Engineer: The target is elongation factor 1-beta from Methanosarcina acetivorans: MGDVAAKIKIMPESIETDLAELKEKIKAVIPAKADLHGDIVEEPIAFGLKALIVTLIVNDEEGGTEPAEEAFAKVSGVENVQVLEAYRI

The starting antibody Fv, with heavy (HC) and light (LC) chains each numbered sequentially, is: VH: QVQLVQSGAEVKKPGASVKVSCKASGYDFTYYDINWMRQAPGQGLEWMGWISPRRDKTTYADKFQGRVTFTLDTSISTAYMELSRLRSDDTAVYYCARLIIDDDPGPYWGQGTLVTVSS VL: DVVMTQSPLSLPVTLGQPASISCRSSQSLVYNGVINFLHWYLQKPGQSPQLLIYLASKRASGVPDRFSGSGSGTDFTLKISRVEAEDVGVYYCMQDVQDPLTFGQGTKLEIK

Modelled complex:
């Protein structure tokens, strides 16, 4: 199977979470076999709360999105991690 | 702005080889796979395989294994498909395509290259 | 290999009337438990295939809203609410959840 681009939504724990700091923590834990595509995007959810949208290029022979989901979920300040979309590139 | 432009139509005899080029523009050529498909006259689409500039890797459909070779020249953003030991049932339109489906409007296909194999 | 089966293979339609095309796969097209790797293409006479619907239900850029896709798992449907003359051509479903990529046989839409 070829590579897959996946959009992953990261919900911060609260509106007070420092998003700039969270982005840097997220970048630091991207698995070695995955590549960040473009910038981490902020997406408004409600009343000042924003999600981070991370687009990664992954390969299913190397675990697909699971290693990244697991790594992101362990980052301090992260409430929830969800794969929104994926498409083969 | 993304564009894939293929080389022109070819007429070949059985047993010959053909090499079709696919020049990409408007995106980072090294980031996305190039897939190759073909379509015999009046027939459906058939996948031949892909080449990944990003992973430096190829995959060929079993039917074409041993007869087809995909190559790249990243300096000119060009992919190549070479099919050897041509038979009359290799007569088809050959397509290259970038299959990414994201915020940019979807996959891009080349215009197709007719290869006619006749004795 | 994933076998893709389209129905009907020939679809004569009166202008302004709806059309519906079925695609069934021999295996689930779900990636990561959620996302259907099923796409619809239109190949107009003399042209390369062009994307209409991706990930089962999302319209590609520039595609009119009279086109819609639905379904999940192994059963998928493309609908055209009001057929126009420019819709003539062959419609293909395609899966890319696994190699080899496979296409349906095609549905030829014609105006009667």
């Amino acid at each position: 199977m070829g590579d897959v681009a996946a959009k992953i939504k990261i919900m911060p724990e609260s509106i007070e979470t420092d998003l700039a700091e969270l982005k840097e923590k997220i970048k630091a834990v991207i698995p070695a076999k995955a590549d960040l595509h473009g910038d981490i995007v902020e997406e408004p959810i409600a009343f000042g709360l924003k999600a981070l949208i991370v687009t990664l290029i992954v390969n299913d022979e190397e675990g697909g999105t699971e290693p990244a989901e697991e790594a992101f979920a362990k980052v301090s300040g992260v409430e929830n991690v969800q794969v929104l979309e994926a498409y083969r590139i | 702005q993304v564009q894939l432009v293929q080389s022109g139509a070819e007429v070949k005899k059985p047993g010959a080889s053909v090499k079709v080029s696919c020049k990409a523009s408007g995106y980072d050529f090294t980031y996305y796979d190039i897939n190759w498909m073909r379509q015999a006259p009046g027939q459906g689409l058939e996948w031949m395989g892909w080449i990944s500039p990003r992973r430096d890797k190829t995959t060929y459909a079993d039917k074409f294994q041993g007869r087809v070779t995909f190559t790249l020249d990243t300096s000119i953003s060009t992919a190549y498909m070479e099919l050897s030991r041509l038979r009359s049932d290799d007569t088809a339109v050959y397509y290259c395509a970038r299959l990414i489906i994201d915020d940019d409007p979807g996959p891009y296909w080349g215009q197709g290259t007719l290869v006619t194999v006749s004795s | 290999d994933v076998v893709m089966t389209q129905s009907p293979l020939s679809l004569p339609v009166t202008l302004g009337q709806p059309a519906s095309i079925s695609c069934r796969s021999s295996q689930s097209l779900v990636y990561n438990g959620v996302i259907n790797f099923l796409h619809w293409y239109l190949q107009k006479p003399g042209q390369s295939p062009q994307l209409l619907i991706y990930l089962a239900s999302k319209r590609a850029s520039g595609v009119p809203d009279r086109f819609s896709g639905s379904g999940s798992g192994t059963d998928f449907t493309l609908k055209i609410s009001r057929v126009e003359a420019e819709d003539v051509g062959v419609y293909y479903c395609m899966q890319d959840v696994q190699d080899p990529l496979t296409f349906g046989q095609g549905t030829k839409l014609e105006i009667k």

Analyst: Every structure and binding outcome here is a computed prediction, with no laboratory measurement behind it.

Engineer: What does HC R54F do?

Analyst: Computed binding goes down sharply. HC R54 forms salt bridges with target D3 and D35 and rests against target I57. The variant cannot be placed reliably, so its contacts are unknown, but phenylalanine has no charge to offer that acidic pair, which probably explains the drop. The start remains the working design.

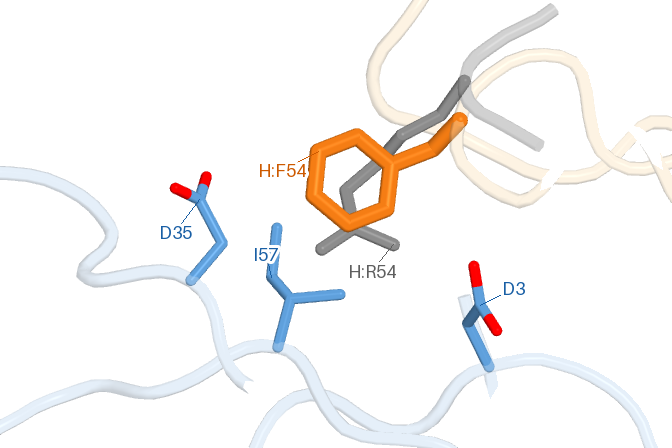
HC R54F beside target D3, D35 and I57, with the old side chain gray, the new one orange and target residues blue. The close-ups each come from a single predicted structure, whose polar contacts are dashed; the text goes by what most predictions agree on, which may be fewer bonds.

Engineer: And HC Y31I?

Analyst: Predicted binding is about the same, and the edit is not kept. The tyrosine hydrogen-bonds to target H37 and lies against H37 and I57, while isoleucine only grazes them and I89. New polar contacts from HC R54 and R55 may offset the loss.

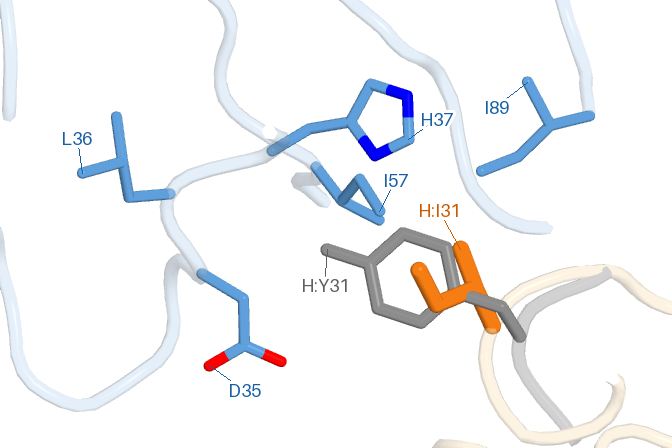
HC Y31I near target H37, I57 and I89.

Engineer: How about HC D33N with LC N32S?

Analyst: Computed binding holds roughly steady. Asparagine at HC 33 removes a negative charge near target D3 and adds a hydrogen bond to the backbone of target I89. Serine at LC 32 preserves the bond to target T65. That looks favorable, but other contacts come and go, and the pair is not carried forward.

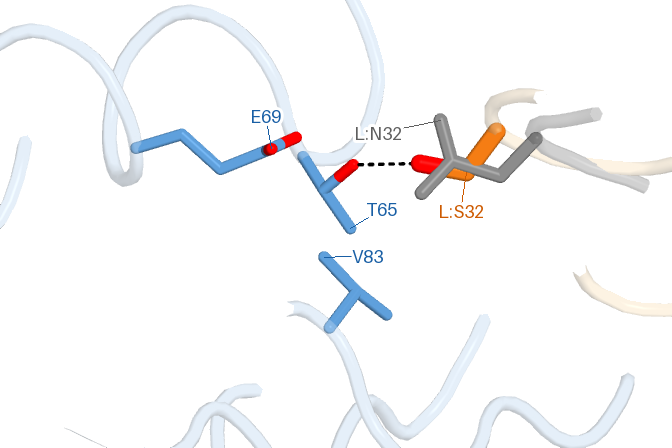
LC N32S with target T65, E69 and V83.

Engineer: What happens with LC D99V?

Analyst: It is predicted to leave binding essentially unchanged, so the aspartate stays. Valine trades a salt bridge with target R88 and a hydrogen bond to the target M1 backbone for packing against M1. That salt bridge appears dispensable.

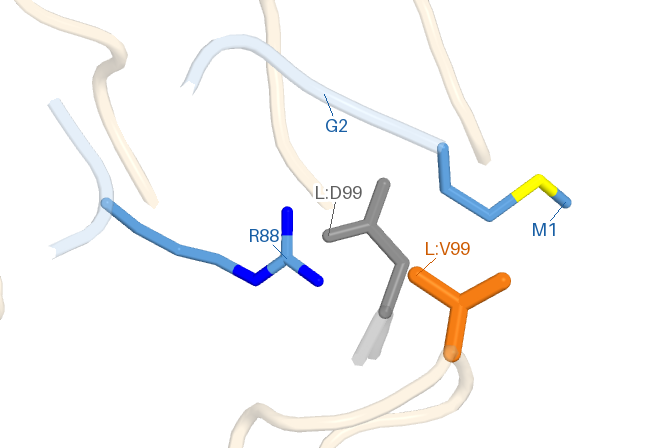
LC D99V beside target M1, G2 and R88.

Engineer: Suppose HC D33N comes with LC L101Y.

Analyst: The pair is predicted to boost binding and becomes the working design. Leucine at LC 101 scarcely reaches target R88, whereas tyrosine lies against it, a common arrangement for an aromatic ring and arginine. HC N33 removes the like charge near target D3 and forms a backbone-to-backbone hydrogen bond with target I89. Target R88 also gains contacts with LC F37 and V97, while losing its salt bridge to LC D99. The earlier neutral pair hints that the tyrosine matters, but neither edit is isolated here.

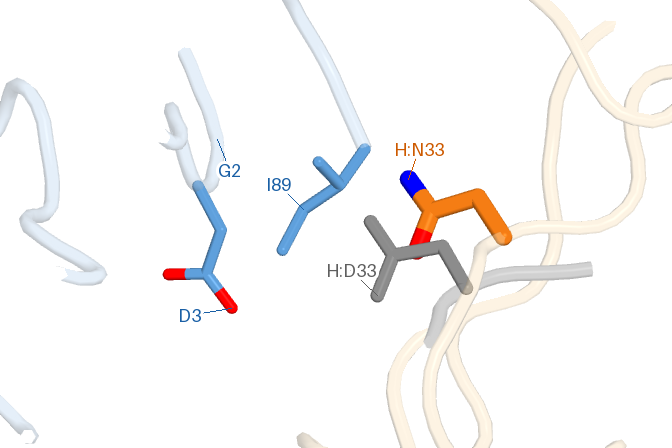
HC D33N among target G2, D3 and I89.

Engineer: From there, what about HC D102Y?

Analyst: Computed binding goes down, and the edit is dropped. The aspartate touches target Y87. Tyrosine retains that contact, reaches target A5, K7 and T55, and hydrogen-bonds to target H37. These added contacts do not explain the decline, and they show that a larger footprint is no guarantee of improvement.

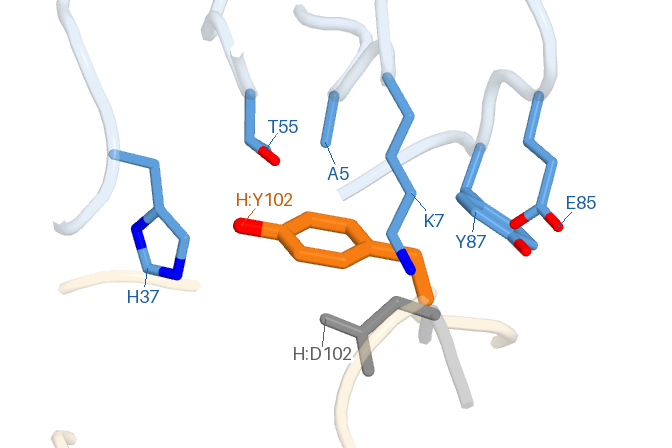
HC D102Y with target A5, K7, H37, T55 and Y87.

Engineer: And LC D96F together with LC Y101E?

Analyst: They are predicted to diminish binding greatly and are set aside. Both original residues sit against target R88, and LC D96 also bonds to it through its backbone. No dependable arrangement emerges for the variant. Disrupting the surroundings of R88 is a plausible cause, though either edit could be responsible.

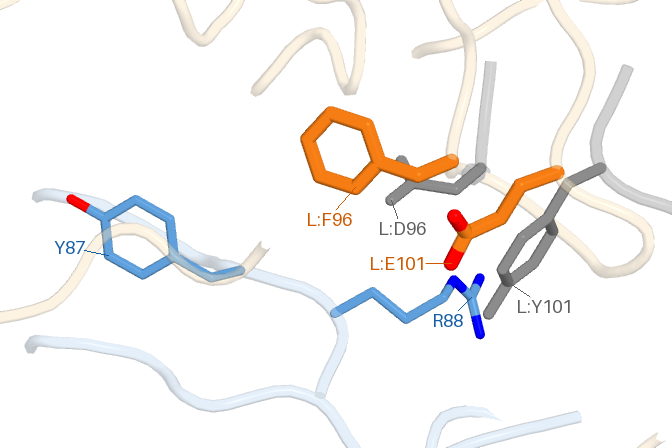
LC D96F and LC Y101E near target Y87 and R88.

Engineer: What does LC Y101Q do alone?

Analyst: It is predicted to diminish binding, so tyrosine stays. Glutamine only brushes target R88, and new contacts from HC L99 to target R88 and I89 apparently fail to compensate. This suggests that the ring's broad surface suits the arginine better than a flexible polar side chain does.

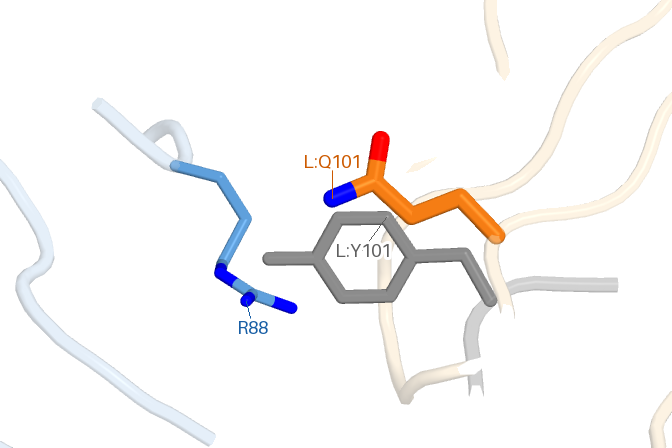
LC Y101Q next to target R88.

Engineer: How does HC Y31W with LC Y101D fare?

Analyst: Computed binding goes down a long way, and neither edit is kept. Tryptophan preserves the contacts with target H37 and I57 but loses I89. Aspartate replaces ring packing on target R88 with a salt bridge, and LC F37 loses its contact with R88. The effects cannot be separated, but the result fits the idea that an opposite charge is no substitute for the ring at LC 101.

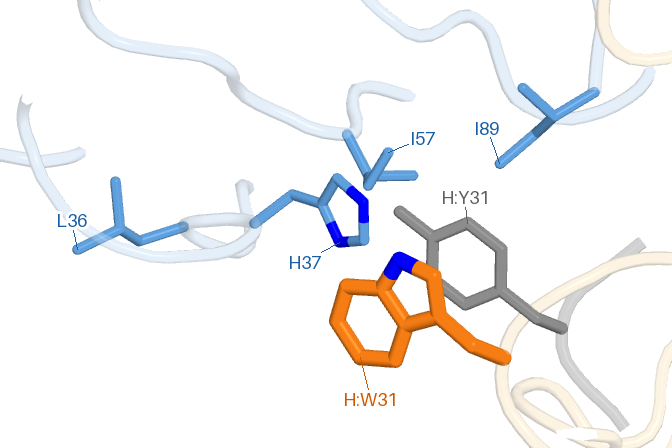
HC Y31W beside target L36, H37, I57 and I89.

Engineer: What about LC N32Y?

Analyst: This edit is predicted to diminish binding and is left out. Asparagine hydrogen-bonds to target T65 and E69. Tyrosine instead spreads over target V4, V58, G64, T65 and A86 and bonds to D60. Its neighbor LC Y31 loses its own contacts with V4, A86 and D60, so the new ring seems to displace an existing one.

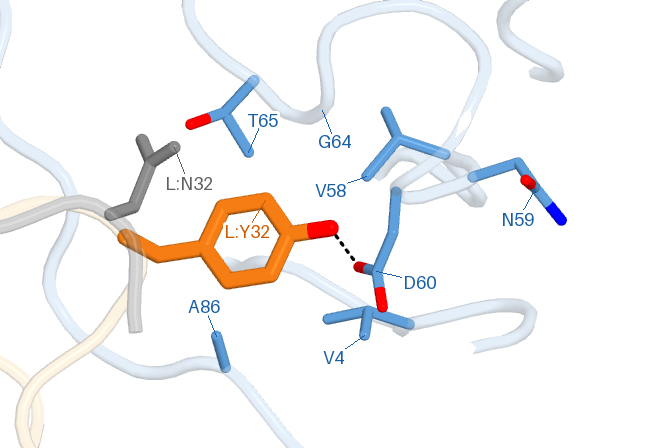
LC N32Y among target V4, V58, D60, G64, T65 and A86.

Engineer: And LC D96Y?

Analyst: Computed binding goes down, so aspartate remains. Both residues lie against target R88 and make the same backbone hydrogen bond, leaving no local explanation. Farther away, contacts shift, and HC K57 loses its salt bridge with target E61. The extra bulk may alter how the antibody sits.

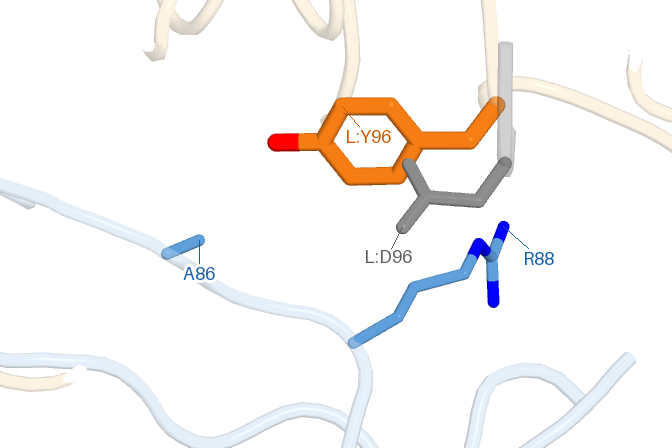
LC D96Y with target A86 and R88.

Engineer: What does HC Y31I do in the current working design?

Analyst: Again, predicted binding hardly moves, and tyrosine is retained. Isoleucine gives up the contacts with target H37 and I57 and only skims I89. With the same outcome in two backgrounds, the hydrogen bond to H37 seems to contribute little.

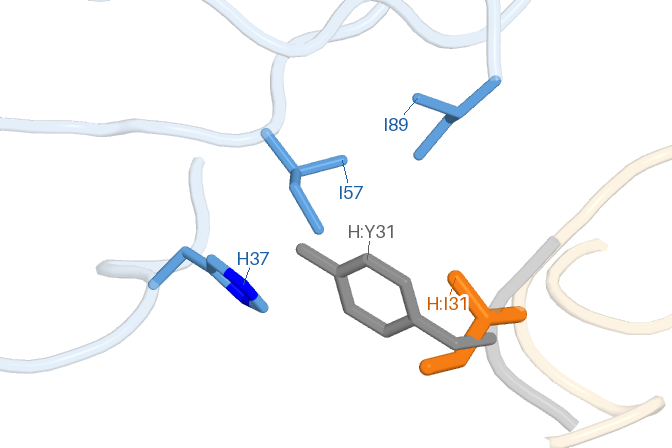
HC Y31I alongside target H37, I57 and I89.

Engineer: And LC N32S by itself?

Analyst: Computed binding goes up slightly, and the edit joins the working design. Serine keeps the hydrogen bond to target T65 and loses the one to E69, while HC D103 gains a salt bridge with target K7. A small polar residue seems sufficient here. The advantage is marginal, and it does not show in the earlier pairing with HC D33N.

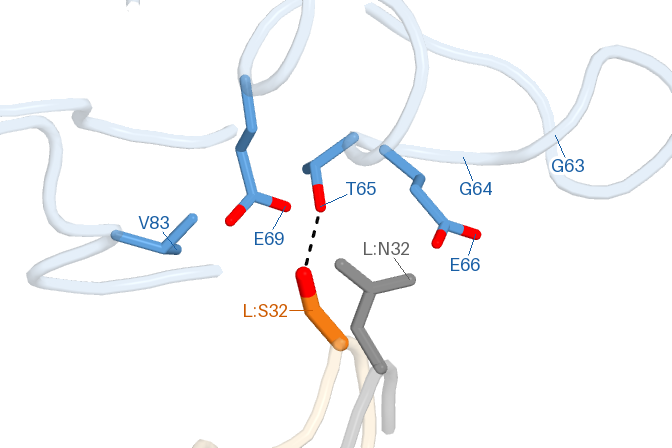
LC N32S near target G64, T65 and E69.

Engineer: What happens with HC I100G?

Analyst: It is predicted to boost binding and is carried forward. Isoleucine rests against target Y87, whereas glycine makes only glancing contact with target R88 and I89. HC R54 also shifts its packing from target I89 to I57. The contacts do not account for the gain, although removing a branched side chain may relieve crowding or let the loop bend more freely.

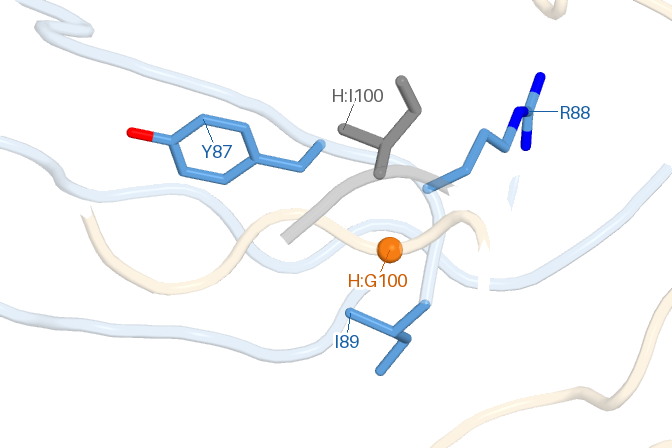
HC I100G beside target Y87, R88 and I89.

Engineer: How about LC F37P with LC K58N?

Analyst: Computed binding goes down, and the working design stands. LC F37 covers target V4, A86, Y87 and R88, and LC K58 forms a salt bridge with target E85. Neither replacement keeps a consistent contact with the target. Lost packing, lost charge pairing or proline's backbone constraint could each contribute.

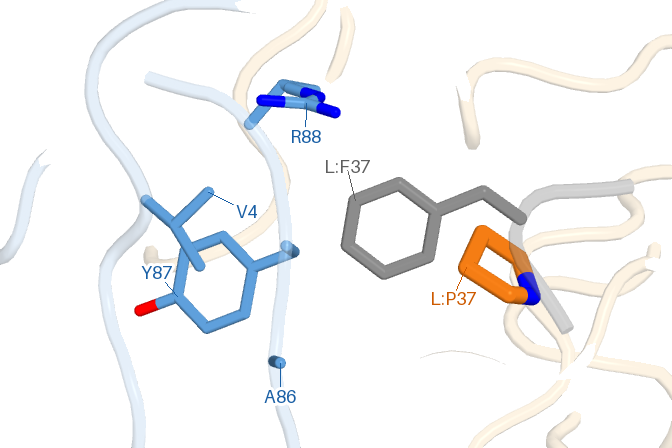
LC F37P with target V4, A86, Y87 and R88.

Engineer: And HC N33V with LC D99F?

Analyst: Together they are predicted to diminish binding severely, so neither is adopted. Valine retains the backbone bond and packing with target I89. Phenylalanine exchanges the hydrogen bond to the target M1 backbone for packing against M1. Elsewhere, HC R55 loses packing with target D3, and LC F37 with target Y87. These modest changes do not explain so large a fall or reveal which edit causes it.

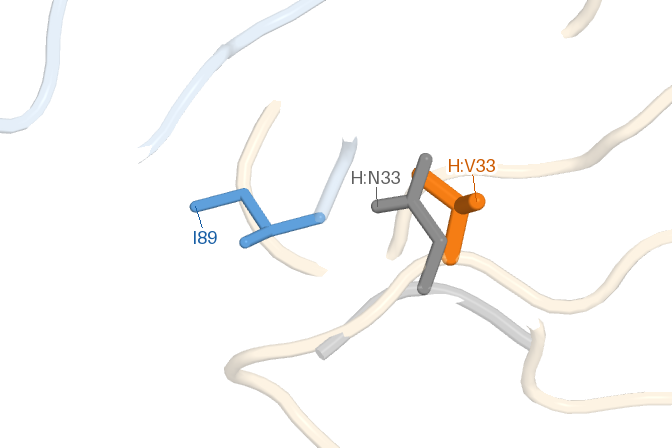
HC N33V next to target I89.

Engineer: What does HC W50F do?

Analyst: Computed binding stays about level, and tryptophan is kept. Either ring makes only faint contact with target M1 and G2, so there is probably little to gain or lose from this swap.

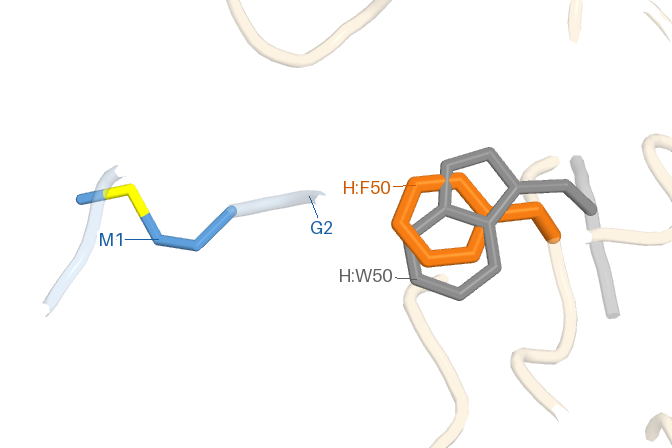
HC W50F near target M1 and G2.

Engineer: Which design comes out best overall?

Analyst: The one carrying HC D33N, HC I100G, LC N32S and LC L101Y. Its predicted binding is far better than the start's, with moderate confidence in the modelled interface. Its sequence is: VH: QVQLVQSGAEVKKPGASVKVSCKASGYDFTYYNINWMRQAPGQGLEWMGWISPRRDKTTYADKFQGRVTFTLDTSISTAYMELSRLRSDDTAVYYCARLGIDDDPGPYWGQGTLVTVSS VL: DVVMTQSPLSLPVTLGQPASISCRSSQSLVYSGVINFLHWYLQKPGQSPQLLIYLASKRASGVPDRFSGSGSGTDFTLKISRVEAEDVGVYYCMQDVQDPYTFGQGTKLEIK

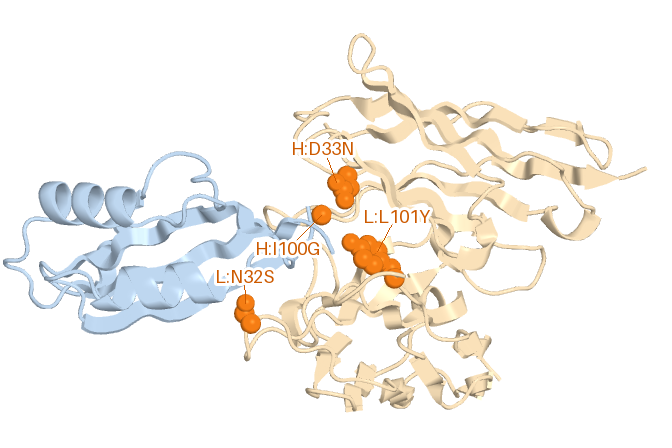
The whole final complex, with the target pale blue, the binder pale orange and side chains that differ from the start as orange spheres.

Engineer: So what does this target want from a binder?

Analyst: The predictions favor a close fit around target Y87, R88 and I89. Aromatic rings at LC 101 and LC 37 lie against R88, while the backbones of LC D96 and V97 hydrogen-bond to it. Beside I89, they favor glycine at HC 100 and, at least alongside LC Y101, neutral asparagine at HC 33.

On the acidic surface, they favor arginine at HC 54 facing target D3 and D35. HC R55 and LC K58 add salt bridges to target D3 and E85 respectively, though their individual worth is unresolved. LC 32 does best small and polar, bonded to target T65. HC 31 tolerates isoleucine, HC 50 phenylalanine and, in the starting design, LC 99 valine.

The predictions argue against removing the charge at HC 54, replacing the ring at LC 101, or putting a bulky tyrosine at LC 32, LC 96 or HC 102, even where it adds contacts.